Designing a minibinder against a Thiomonas ComF family protein

A surface that mixes oily side chains with positive charges poses a chemical problem: a binder has to cover the nonpolar parts without leaving charges buried and unpaired. The target here, a ComF family protein from an unclassified Thiomonas, offered such a site, with leucines and phenylalanines flanked by arginines.

Target sequence: MSARVPPPPRNLFAALLRALLPDGRCRLCGLPSRAPLCSACQCERPAHWRCPRCALALGGPAALCGNCALRRPAFAGTLAWGDYAAPWDRLVAQFKFGDDAALARWLGMLLGQRLRAERPGWAPPRCVVPVPLSAARLRRRGYNQAWELARGLAAELGWPCDCTLLQRRREGPAQSELRLVQRAANVRGAFVAAPLARGARLLLVDDVMTSGNTAEHACRALLRAGADDVRVAVLLRTPAPMPR

Starting 93-residue minibinder: SSSSDEEEEDEFLSRAIRIYRRYYLRGDEDAYRREMRELIREFGDYDDDEVDELVDLYTYVFETYEITEDGRGYYLLLRRNGRVVRRRRVRRV

Predicted structure:
């Protein structure tokens, strides 16, 4: 119950989307389904090869993608369920804007099942931690999608989770006066983590990884707070741009 | 739940349906996305990524529904096995 927020003011789009999104169909392919995704969509593996560090889809087997080989991210590994591209992007938008925390939690369960199957060598974390939303997005949506994903994953795997460990730094009156410097260091101070016992292993959860910047800065805050190892689970990973 | 809520919903939907029919159904995806982005911003304070996600989501809704028009507005009809299982009236505002 600690993760619930008071109901936000009425959001036009959430009400309309709840009324218009079809029931009784797979949210991805549209075929009849008792579950939010049909069995075929649950079993799909969009990319055969992924970078083990940042989950970027690859054209073939490789130890790391080019970016991770050149410059290692602070997180030790990433699991992604699929790619952020049509039609999967619609799935994420449905729970972001349709006020469907239950869908997000259910998808977290699937992510946990995928993690168990595909990362048996990852040790259980001390805690599953969501990437927090900005205050503006939380007001509009009424809940944090990453928290509901984290709860579903944690319940599936029997792991603890905590939505208070990592927070976004609050915007104060002086933040607008730091615009010039803030652009150069904009994401570096974005997160604050509570102090951690030495040796903590953490699993960071978010809905989508694009460039990896958010995960990088969240991970660095956790490491500064005492974590020894941070790994990432996301539903979707943005694929590499097409070459010219 | 109030009549002003229904008027705001109908204003958004009727304008969104006109944009969808004028541009998306005629294959002009660039104009469609531009007009839908502008419309969404009129009804909410969303960042650029959120606006794009909402465009994609409402496109999915409109692709799922059959849209009919009479002299007073539109109907969004969801059919299952040939039967209408959901209907939303959209008054032109």

All structures and rankings below were predicted by computation, with no binding measurements behind them. Each design was compared with the parent sequence, meaning the best one up to that point. Swaps always refer to binder residues.

1. E9K+Y65Q ranked worse than the starting sequence. In the binder's first helix, E9 had formed a salt bridge with target R10 and lain against target L12 and L16, while binder loop residue Y65 had hydrogen-bonded to the backbone of target L20. The variant could not be placed reliably. Charge reversal beside an arginine and loss of the tyrosine were both plausible causes.

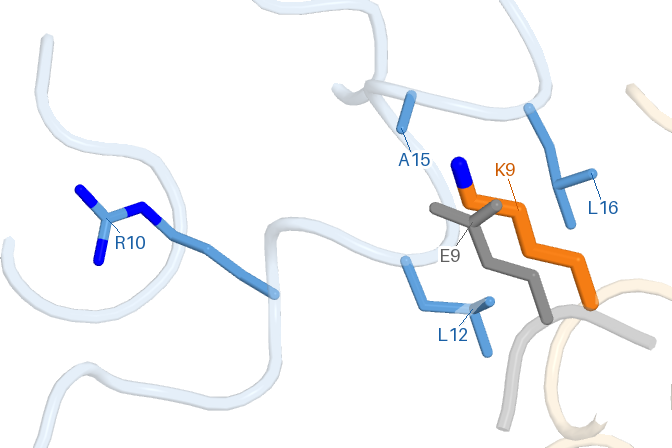
E9K near target R10, L12, A15 and L16, with the old side chain gray, the new one orange and target residues blue. Only one of the repeated predictions is pictured each time, with dashes for its possible hydrogen bonds; a bond that most other predictions lack is treated as absent in the text.

2. L13F+L57G+R79M also ranked worse, with no dependable binding geometry. Binder L13 had touched target L16, and binder R79 had only grazed target R25. L57, in the binder's third helix, had nestled against target L17, A93 and Q94. Glycine removes that side chain and tends to destabilize helices, making it the likeliest culprit.

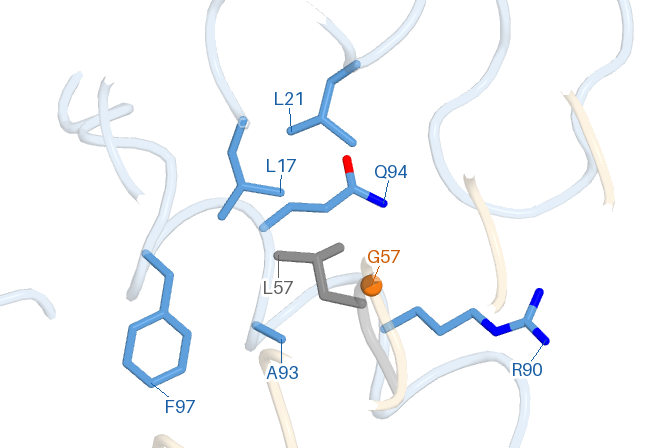
L57G overlaid on the parent's pose, near target L17, L21, R90, A93, Q94 and F97.

3. With E9Y+E50W, the ranking was worse and the complex uncertain. Binder E50, in the third helix, had rested against target F97 and formed salt bridges with target R137, R140 and R141. Tryptophan could not supply that countercharge, nor could tyrosine replace the pairing of binder E9 with target R10.

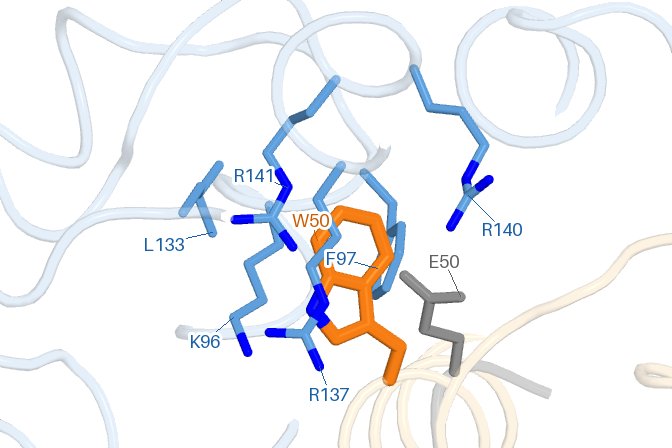
E50W among target K96, F97, L133, R137, R140 and R141.

4. D45N+V61A+R79L ranked worse and yielded no trustworthy pose. Binder loop residue D45 had hydrogen-bonded to target R140 through its backbone, which asparagine could also do, although without a negative charge. Binder V61 had touched target L20, where alanine would offer less nonpolar surface. The swap at peripheral position 79 could not be judged separately.

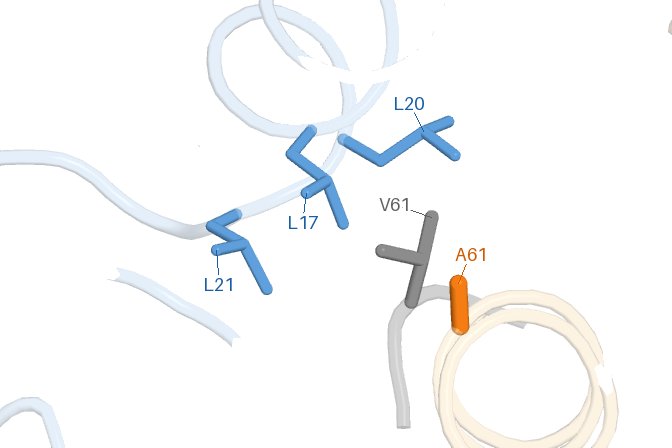
V61A beside target L17, L20 and L21.

5. Y58W+Y60F ranked far better and became the parent sequence. In the binder's third helix, Y58 had contacted target F13 and L17, whereas W58 spread across target L16, L17 and L20. Binder F60 kept the tyrosine's contacts with target L21 and R90. A broader ring and the removal of hydroxyls may have suited this oily surface, but neither swap was tested alone. The gain came despite binder Y46 losing its hydrogen bond to target N11 and binder L78 loosening from target P22.

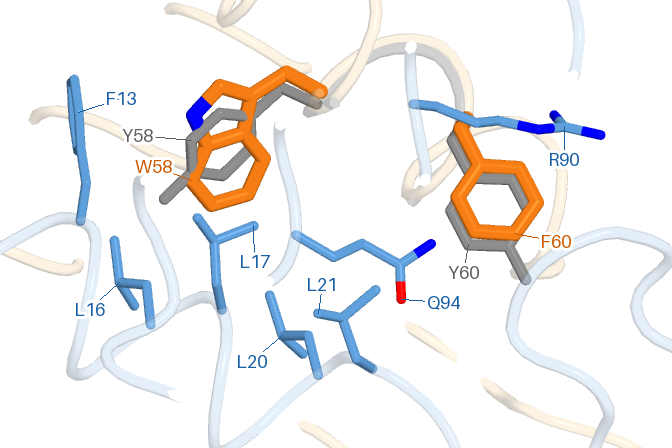
Y58W+Y60F with target F13, L16, L17, L20, L21, R90 and Q94.

6. E50F+F60Y+E63L ranked far worse than the new parent sequence, and its placement was unresolved. Binder E63 had only brushed target R90, and tyrosine at binder position 60 had been tolerated at the start. Suspicion therefore fell mainly on E50F, which again took an acid away from the target's arginine cluster.

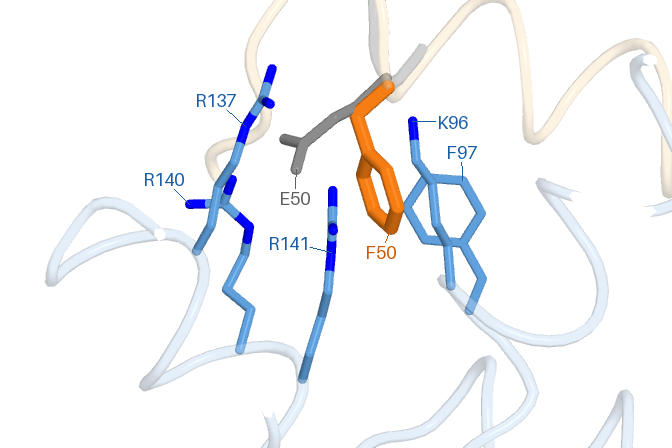
E50F overlaid on the parent's pose, near target K96, F97, R137, R140 and R141.

7. A far worse ranking followed F12L+Y46G+L54S, with no credible complex. Binder F12, Y46 and L54 had converged on target F13 from the first helix, a loop and the third helix, and had also reached target L16, R140 and F97, respectively. Shrinking them together probably stripped away much of the cover around that ring.

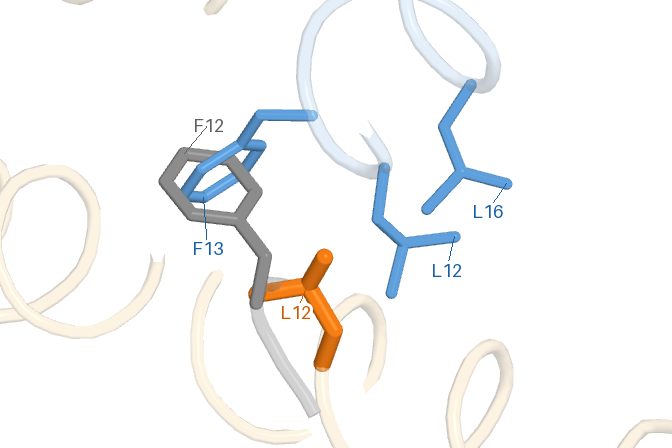
F12L beside target L12, F13 and L16.

8. D5E+L54V+E63R ranked far worse. Binder V54 still touched target F97 but no longer reached target F13, suggesting that leucine's length mattered. Binder E5 met target L12 instead of R10, and binder R63 lost the glutamate's faint contact with target R90. The salt bridge from binder E9 to target R10 also disappeared, as did the contact of binder F43 with target L12.

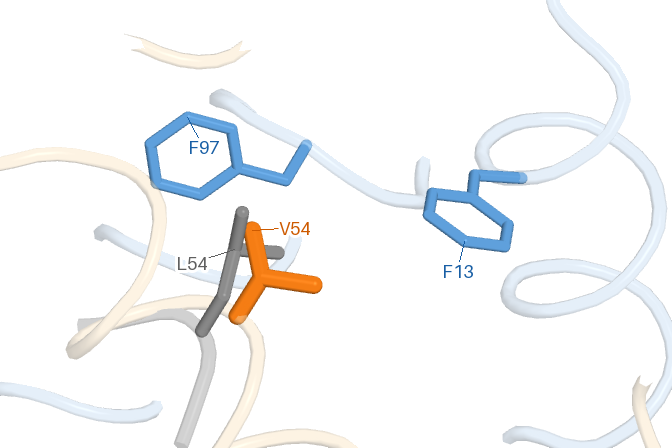
L54V beside target F13 and F97.

9. F12L+D45F+F60K likewise ranked far worse and could not be positioned with confidence. It removed the binder ring lying against target F13 and L16, along with the loop acid near target R140. It also put a lysine where binder F60 had met target L21 and R90, inviting repulsion from that arginine. Any of these could have contributed.

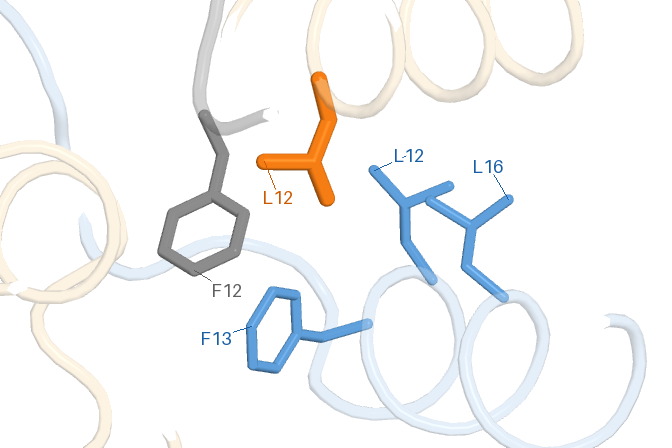
F12L with target L12, F13 and L16.

10. T64R+L78M ranked better and was carried forward. Binder T64, in the third helix, had made no lasting contact, but R64 reached target L21, presumably through its nonpolar stem. On the binder's second strand, M78 lightly touched target L20 and R25 instead of P22. Binder V61 gained target L21, and binder R86 gained target P22 while losing hydrogen bonds to the target backbone at L20 and L21. Better coverage of this edge may have outweighed those losses.

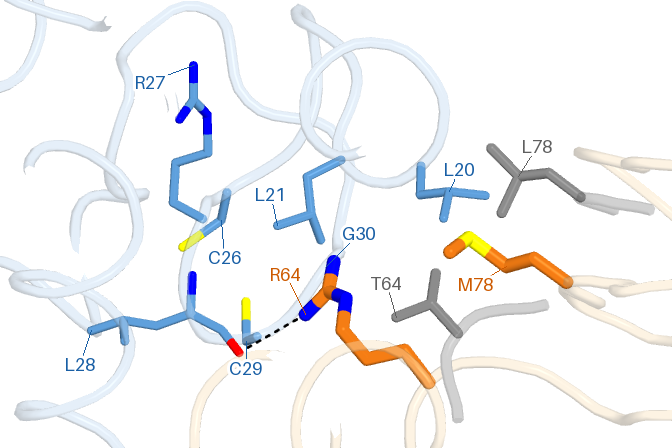
T64R+L78M near target L20, L21, C26, R27, L28, C29 and G30.

11. For F12V+D47E+V85I, the ranking was far worse. Binder V12 touched target L12 and L16 but lost F13, which binder L54 also stopped contacting. In the binder loop, E47 kept the salt bridge to target R137 but not to R140, so equal charge did not ensure equal geometry. Binder I85 made firmer contact with target R25, evidently without compensating.

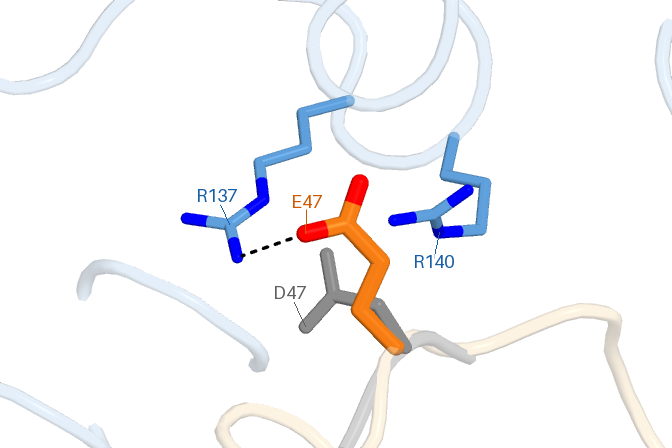
D47E beside target R137 and R140.

12. D49Q+W58L ranked about level with the parent sequence, which was retained. Binder position 49 only skimmed target R137 in either form. Binder L58 kept target F13 but gave up the tryptophan's contacts with target L16 and L20. New contacts, including a hydrogen bond from binder E53 to target Y84, may have offset this. Tryptophan thus appeared dispensable in this background, a caution against crediting it alone for design 5.

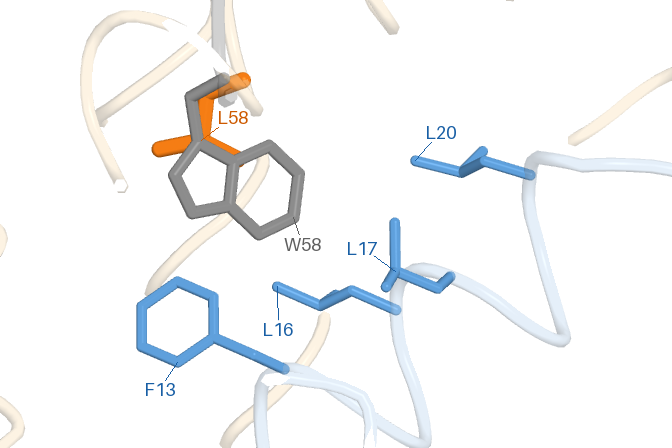
W58L among target F13, L16, L17 and L20.

13. A31E+E35A+R80S ranked better and became the parent sequence. Positions 31 and 35, in the binder's second helix, had no persistent target contact before or after. On the second strand, binder R80 had held a positive charge close to target R25, whereas S80 hydrogen-bonded to it, and binder V85 settled against the same arginine. Relief of repulsion was the likeliest explanation, though indirect effects of the helix swaps remained possible.

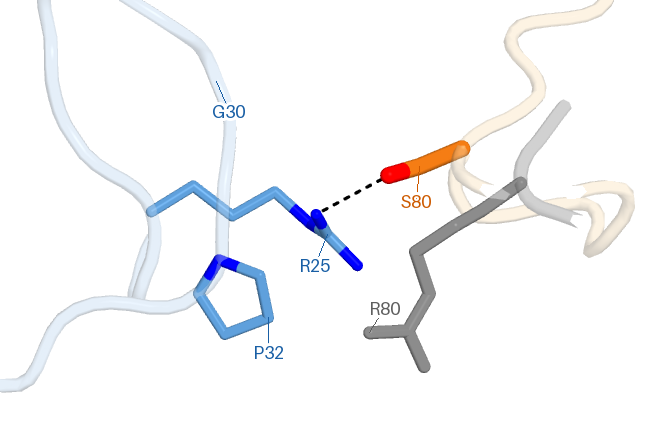
R80S near target R25, G30 and P32.

14. R21L+D49E+R86K ranked worse. Binder position 21 stayed clear of the target, and binder E49 gained a salt bridge with target R137. On the third strand, binder R86 had hydrogen-bonded to the target backbone at R18 and A19 and touched target P22. Binder K86 kept only the A19 bond and leaned on target L20 instead. Lysine's compact amino group probably could not span the backbone as arginine's broad guanidinium had.

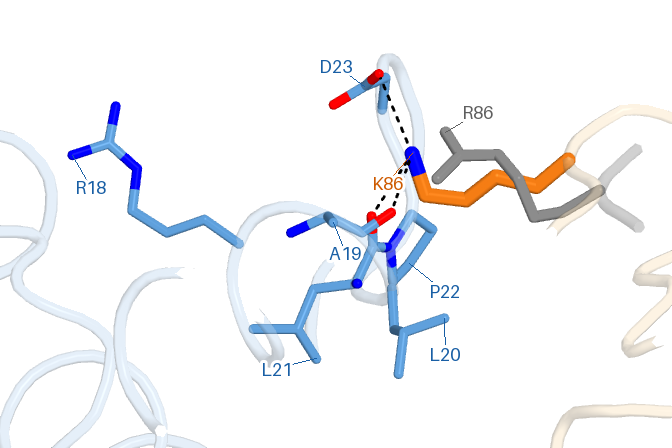
R86K alongside target R18, A19, L20, L21, P22 and D23.

15. E8D+E50R+R86Y ranked far worse, leaving no reliable model of the complex. It shortened binder E8, which had touched target L12, and removed the arginine that had bonded to the target backbone at R18 and A19. It also placed a positive charge among target R137, R140 and R141, where repulsion would be expected.

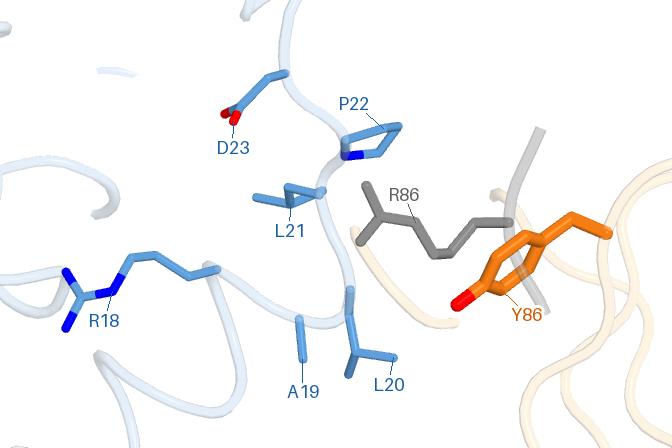
R86Y overlaid on the parent's pose, alongside target R18, A19, L20, L21, P22 and D23.

Design 13 was the best overall, carrying A31E+E35A+Y58W+Y60F+T64R+L78M+R80S. It ranked far better than the start and had a confidently predicted interface.

Final sequence: SSSSDEEEEDEFLSRAIRIYRRYYLRGDEDEYRRAMRELIREFGDYDDDEVDELVDLWTFVFERYEITEDGRGYYLLMRSNGRVVRRRRVRRV

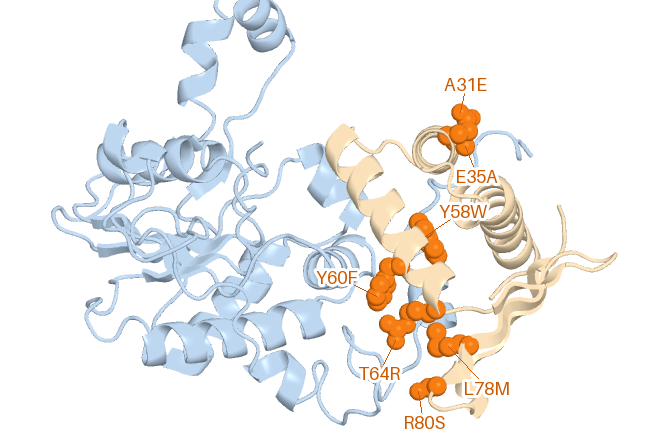
The final complex, with the target pale blue, the binder pale orange and side chains that differ from the start as orange spheres.

Because every design combined swaps, the preferences at single positions remained inferences. The predictions favored a continuous nonpolar face over target F13, L16, L17, L20, L21 and F97, supplied by binder F12, Y46, L54, L57, W58 and V61, with F60 against target R90. Position 58 appeared to accept leucine too, but every design that shrank position 12, 46, 54, 57 or 61 ranked lower.

Around that face, the predictions favored acids at binder positions 47 and 50, specifically aspartate and glutamate, opposite the target's R137, R140 and R141 cluster. At the other edge, they favored tyrosine at 65 and arginine at 86 for hydrogen bonds to the target backbone, and a small polar residue at 80 beside target R25. The changes they disfavored were thinning the cover around target F13, replacing binder E50 with an aromatic or basic residue, and setting positive charges directly against the target's arginines.